# Designing a minibinder against a Nocardia tautomerase-like protein

The target is a tautomerase cis-CaaD-like domain-containing protein from Nocardia, possibly just one domain of it. The site combines an exposed strand edge, a neighboring sheet face and a helix.

Target sequence: MRRILCTIQQGSLTASQCRAAERVLVGAFRQTLGTTDRTVVVWCEIPPGQSYTENRPSTMSWVLAETDDGLDAARREQAMRAMSEAWNTLTGAGPDELMLALVDTALFDRYLALNRDRIRPTARPLFLLRTVARLATSRLTRGRLAIAANQNWS

Starting binder, 94 residues: SKRRRFRVLLIIFHNNHFYFFSFPIDGSEDSVKEFFNLIKSGDFDKLEELLKKHAGADLDSPHVKKMIKMLKESSKDKKDKDLFNFNFEFYRAD

Predicted structure:
């Protein structure tokens, strides 16, 4: 199973655009890397006031896709090009409005661990359960796996 | 231009929230390494100089001031020094 994490500014894409983005990202990813692995897309939505690009509030999206360790540079670039072009065509994003990267599993897990590692070890099972519950609720109510940034930090 | 070669994603934990800052640093991977080393060492005078010179930062911008204030406050708390950076190869139409 391969993971793709799409982090966007809250409200910057419609529900229809997000569903189409899942299809075109997964299609380009699987085609260029020659994989039939299950691919899961998760959305992280950043509320207003929590992200900035250069000197202004951000309009940027961040897409991280999990790859095998040691993927050669040419195939990596081919995949990133295809996925970025598909995203930009679908969303109308300019060249400085998307950061897309293929990262190995270790780096992907390290990125996901940012929130977990600040939580006391004894509280981590409840944090995980809340996260899974929110993702499952989002899949039922919105048709996709989505969570807001900072939603679990009250 | 070569000034915007490397884009950094800086994630800061402050007041129970993660904040996300993205900006380019022109130059080389050594410039990105220096940026994060300055944060770790707490040399914020040099950090501001690097941001102005190599990232095109407006140090009078409220958003840049907010970021620097958060970095200064997090440097006093060791739990918040685990800053995440991305040094990713990005697709560019050149």
């Amino acid at each position: 199973m391969r993971r793709i994490l799409c982090t966007i500014q809250q409200g910057s894409l419609t529900a229809s655009q997000c569903r189409a983005a899942e299809r075109v990202l997964v299609g380009a990813f699987r085609q260029t890397l020659g994989t039939t692995d299950r691919t899961v897309v998760v959305w992280c939505e950043i509320p207003p006031g929590q992200s900035y690009t250069e000197n202004r509030p951000s309009t940027m999206s961040w897409v991280l896709a999990e790859t095998d360790d040691g993927l050669d540079a040419a195939r990596r670039e081919q995949a990133m090009r295809a996925m970025s072009e598909a995203w930009n065509t679908l969303t109308g994003a300019g060249p400085d409005e998307l950061m897309l990267a293929l990262v190995d599993t270790a780096l992907f897990d390290r990125y996901l661990a940012l929130n977990r590692d600040r939580i006391r070890p004894t509280a981590r099972p409840l944090f995980l359960l809340r996260t899974v519950a929110r993702l499952a609720t989002s899949r039922l109510t919105r048709g996709r796996l989505a969570i807001a940034a900072n939603q679990n930090w009250s | 231009s070569k000034r915007r070669r490397f884009r950094v994603l800086l994630i800061i934990f402050h007041n129970n929230h993660f904040y996300f800052f993205s900006f380019p640093i022109d130059g080389s991977e050594d410039s990105v390494k220096e940026f994060f080393n300055l944060i770790k060492s707490g040399d914020f005078d040099k950090l501001e100089e690097l941001l102005k010179k190599h990232a095109g930062a407006d140090l009078d911008s409220p958003h840049v001031k907010k970021m620097i204030k958060m970095l200064k406050e997090s440097s006093k708390d060791k739990k918040d020094k685990d800053l995440f950076n991305f040094n990713f190869e990005f697709y560019r139409a050149d």

Every structure and outcome here is a computer prediction, with nothing measured.

The binder's second strand pairs its backbone with target Q50, Y52 and E54. Its first strand reaches target W62 and M99, while its fourth helix lies against target L107, Y111 and L114. All swaps are in the binder, and each candidate is built on the best design so far.

## N16->G + N87->G

This candidate is predicted to bind better than the starting design. Neither asparagine, in a loop and the fourth helix respectively, has a firm hold on the target, and the glycines only graze it. The benefit may be indirect: binder L9 gains target Y111, and binder F18 adds a backbone hydrogen bond to target Q50. Both swaps carry forward.

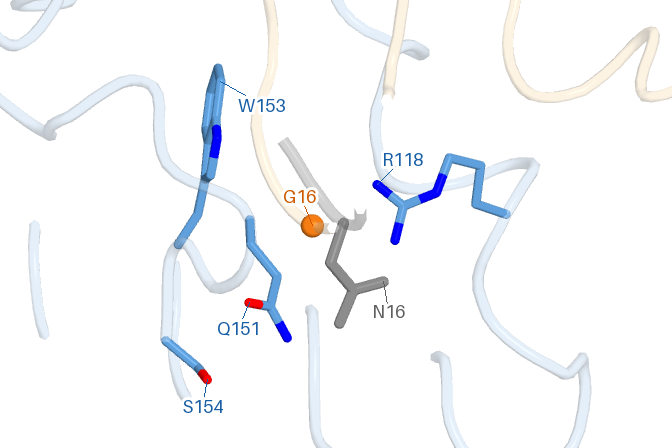
N16->G near target Q151 and W153, with the old side chain gray, the new one orange and target residues blue. Here and below, any dashes link polar atoms that lie close in one sampled model; the text follows the consensus of the predictions, so the two can differ.

## F86->E + Y91->F

With these in place, predicted binding is worse. On the fourth helix, F86 covers target L107, R110, Y111 and L114. Glutamate forms a salt bridge with R110 but gives up Y111 and L114, probably a poor trade on a greasy surface. Loop position 91 also loses target M80.

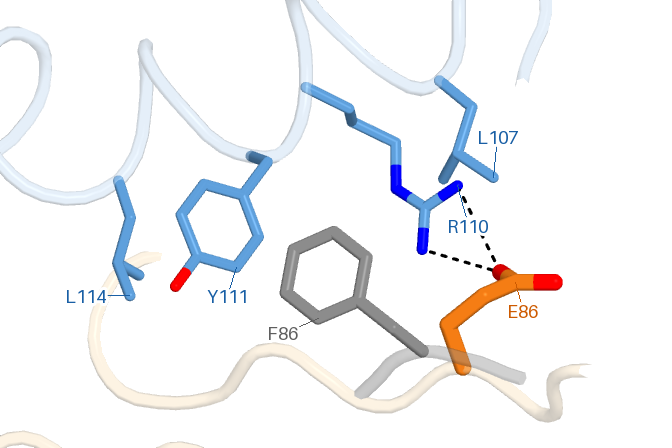
F86->E beside target L107, R110, Y111 and L114.

## F90->L + R92->N

Predicted affinity falls when these two loop swaps go in. Leucine keeps the contact with target M99, but asparagine loses arginine's packing on target P95 and its salt bridge to D96. That missing reach and charge is the likelier cause.

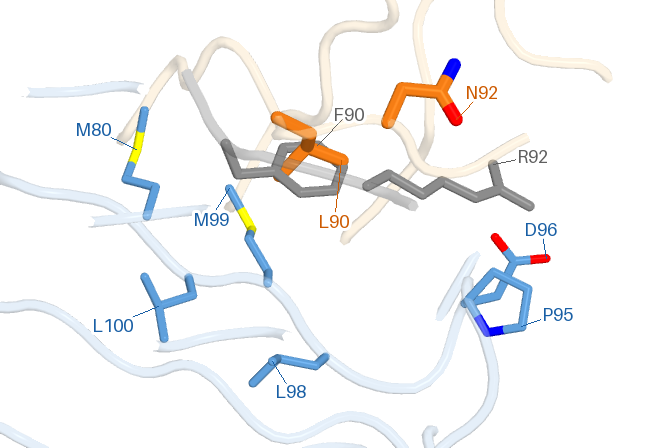
F90->L + R92->N near target P95, D96 and M99.

## G16->H + D58->A

This variant performs far worse in the model than the best design so far. Histidine only brushes target N150. Binder loop residues 56 and 58 both lose backbone hydrogen bonds to target N55, and binder F18 loses its bond to Q50. Either swap might disturb a loop's shape.

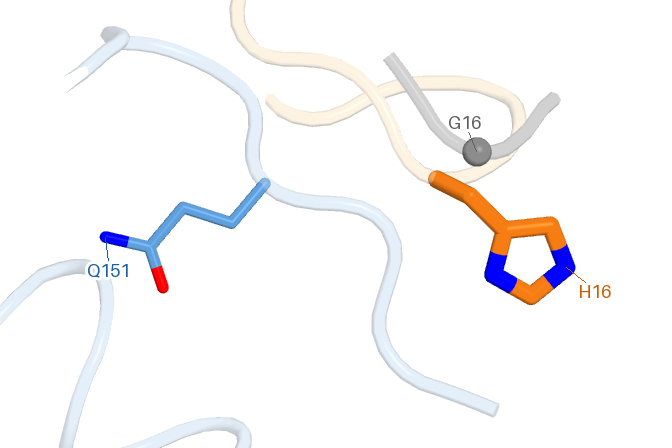
G16->H beside target Q151.

## R3->L + F13->M

The binder is expected to bind less well with this pair. Position 3 makes no lasting contact either way. On the first strand, M13 keeps target R118 and adds I119, so the local contacts don't explain the drop. Elsewhere, binder I11, F86 and F88 each lose a partner.

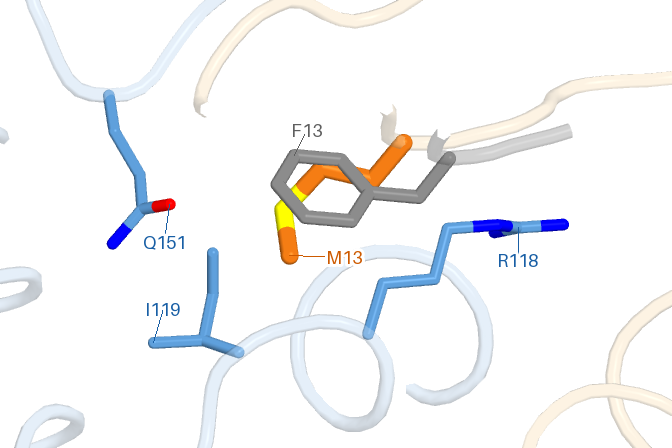
F13->M near target R118 and I119.

## D82->W + R92->M

Computed affinity goes down. Tryptophan on the fourth helix finds new packing against target L114 and N115, but uncharged M92 lets go of target P95 and D96. The added bulk apparently fails to offset the losses.

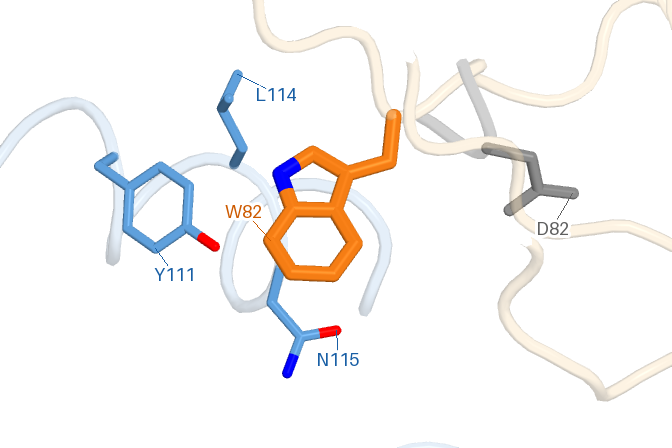
D82->W near target Y111, L114 and N115, with the old binder laid onto the new pose.

## F86->M + R92->H

The model places this candidate below the best design so far. M86 keeps target Y111 and L114 but drops L107 and R110, and H92 has no steady partner. Different replacements for R92 now accompany the same decline, which suggests that arginine matters, though each comes with another swap.

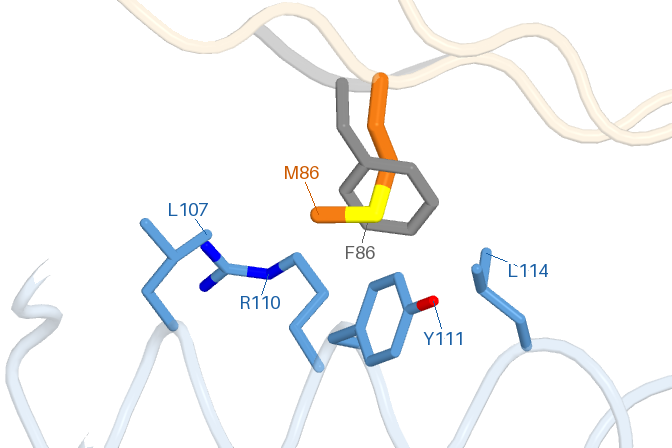
F86->M against target L107, R110, Y111 and L114.

## F18->Y + F21->L

Here the prediction is for much weaker binding. Both positions are on the pairing strand. Y18 trades target L114 and N115 for R118, perhaps because its hydroxyl fits poorly where the plain ring sits. L21 still touches target Y52, but the loss of an aromatic partner there could also contribute.

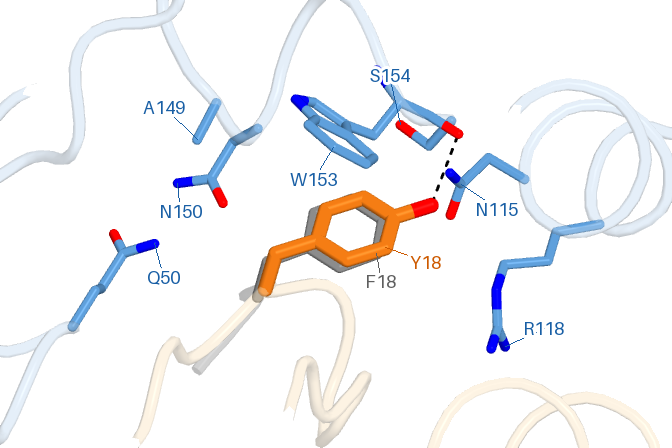
F18->Y among target N115, R118, N150 and W153.

## F13->M + F90->D

Modelled affinity drops. M13 again holds target R118, while D90 loses target M99, whose nonpolar side chain is a poor match for a carboxylate. Binder R7 also loses its salt bridge to target E54. Since F13->M appears in an earlier decline too, it may share the blame.

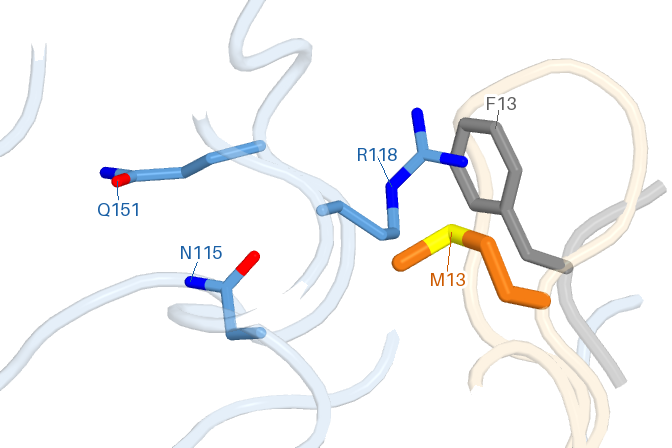
F13->M near target N115, R118 and Q151.

## R7->K + H63->D

This candidate is predicted to fare far worse than the best design so far. On the first strand, K7 turns to target P95 and D96, leaving E54 and M60. On the third helix, H63 lies across target Y52, N55, R56 and P57, and aspartate keeps only Y52. Both the rerouted salt bridge and the lost ring plausibly hurt.

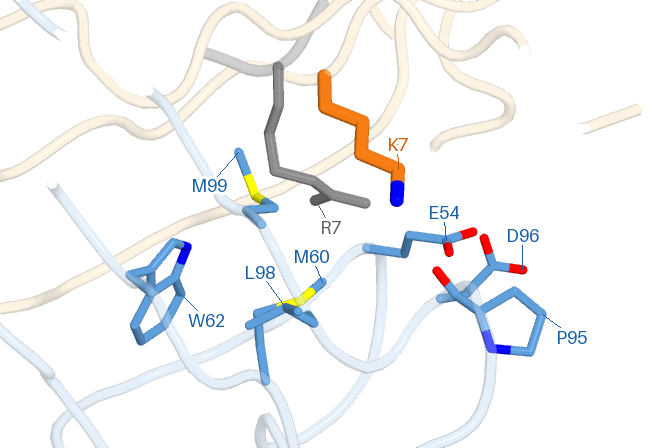
R7->K near target E54, M60, P95 and D96.

## F18->L + F88->L

With these leucines, the binder is expected to hold on less tightly. L18 keeps its backbone bond to target Q50 but no longer packs on L114, N115, N150 or W153. On the fourth helix, L88 gives up target L64, M99, A101, V103 and L107. Both lose packing, so this candidate alone can't separate their effects.

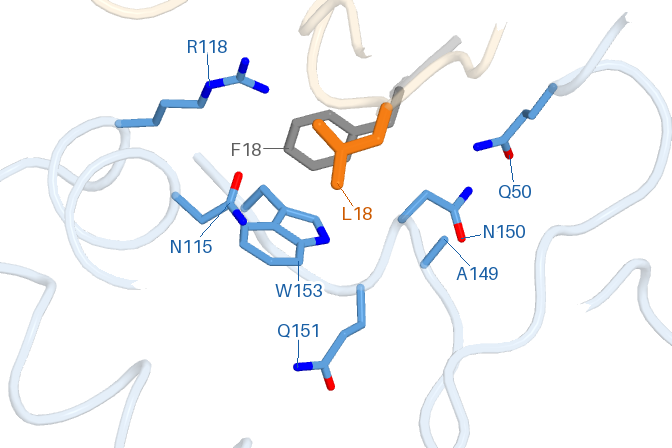
F18->L near target Q50, N115, N150 and W153.

## H17->K + E89->I

Predicted affinity holds about level, and the best design so far stays unchanged. At the start of the pairing strand, K17 keeps target Q50 and adds N150, while position 89 hardly touches the target either way. The backbone bonds from binder G56 and D58 to target N55 vanish, so their loss alone probably doesn't explain the G16->H + D58->A result.

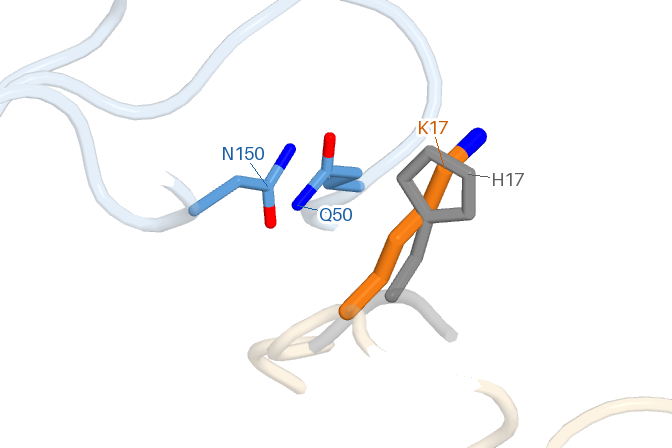
H17->K beside target Q50 and N150.

## F23->L + F86->L

The model puts this variant far behind the best design so far. On the pairing strand, L23 almost loses target E54, and L86 keeps target L107 and Y111 but not R110 or L114. Every replacement for F86 covers less of that helix, suggesting that the broad ring suits it.

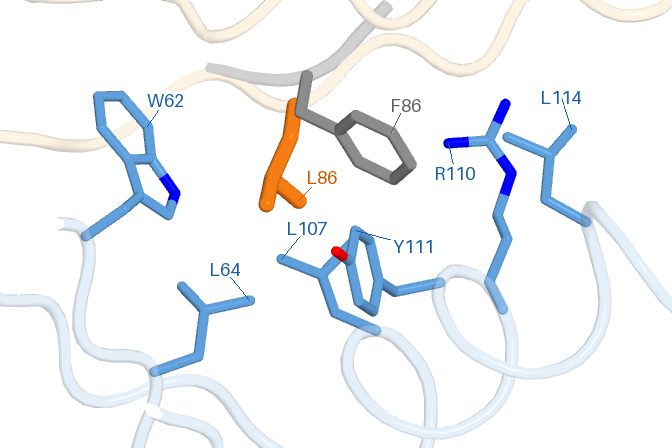
F86->L near target L107, R110, Y111 and L114.

## F84->A + F88->L

With both swaps, predicted binding improves. A84 loses target L114, L88 loses its whole hydrophobic patch, and the binder shifts position. Binder R7 now bridges to target D96, L9 reaches M99, and I11 reaches W62. Trimming the fourth helix may let the first strand settle onto the target's sheet. It also makes F18->L the stronger suspect in the earlier F88->L pairing. Both swaps carry forward.

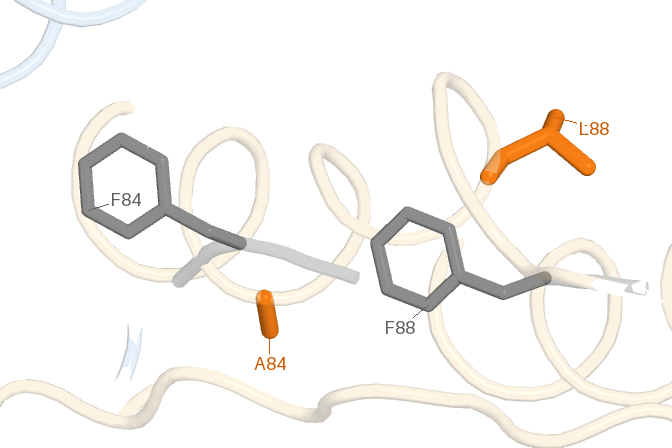
F84->A + F88->L, with the old binder laid onto the new pose and no target residue close enough to draw.

## L9->N + H17->F

Computed affinity falls sharply. L9 now rests on target M60, W62 and M99, a nonpolar patch ill suited to asparagine, which loses M60. H17 now hydrogen-bonds to target Q50 and N150, and phenylalanine's ring can't replace those bonds. Either mismatch could drive the drop.

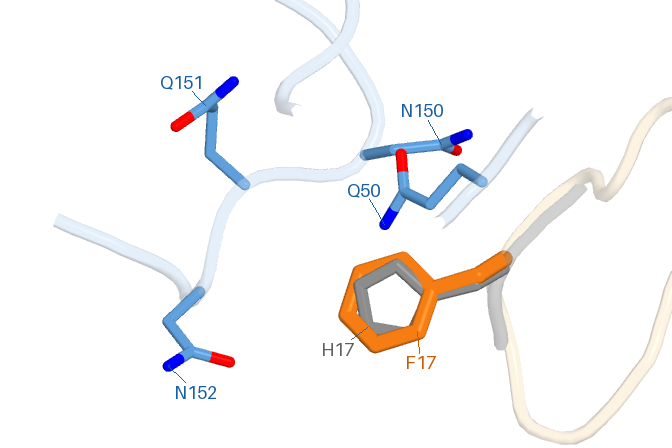
H17->F near target Q50, N150 and Q151, with the old binder laid onto the new pose.

## H17->Q + F20->L

This candidate is predicted to outperform the best design so far. Q17 keeps the hydrogen bond to target N150 but lets go of Q50. L20 preserves the strand pairing and the contact with target I46, trading T7 and W62 for S51. Binder F23 and D58 regain target E54 and N55, so the smaller side chain may help the strand seat, though neither swap is tested alone. Both are kept.

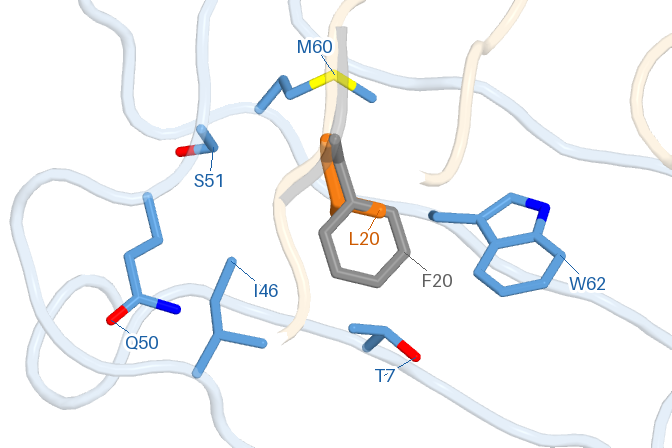
F20->L among target T7, I46, S51 and W62.

## What this target wants

The best design overall carries N16->G + H17->Q + F20->L + F84->A + N87->G + F88->L. It is predicted to bind far better than the start, with a confidently modelled interface.

Final sequence: SKRRRFRVLLIIFHNGQFYLFSFPIDGSEDSVKEFFNLIKSGDFDKLEELLKKHAGADLDSPHVKKMIKMLKESSKDKKDKDLANFGLEFYRAD

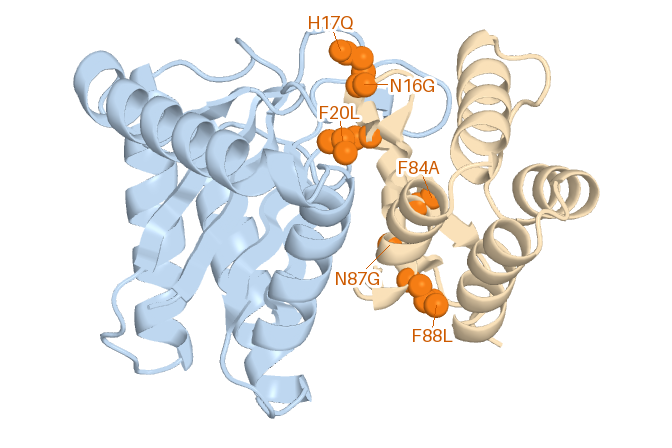
The final complex, with the target pale blue, the binder pale orange and side chains that differ from the start as orange spheres.

Because the swaps come in pairs, preferences at single positions are inferences. The predictions favor a binder strand, residues 18 to 22, paired with target Q50, Y52 and E54. Along it, they favor a polar residue at 17 for target N150, phenylalanine at 18 against target N115 and W153, and leucine at 20 against target I46. Binder F21, F23 and H63 supply rings around target Y52, E54 and P57.

Nonpolar binder residues L9, I11 and F90 cover the patch around target W62 and M99, while F86 spans target L107, Y111 and L114. Arginine is favored at binder 7, for target E54 and D96, and at 92, for the backbone of target P95 and L98.

The predictions argue against polar or charged groups on those greasy patches, and against replacing F18, F86 or either arginine. They also don't reward bulk for its own sake: smaller side chains at 84 and 88 do better together, despite giving up contacts.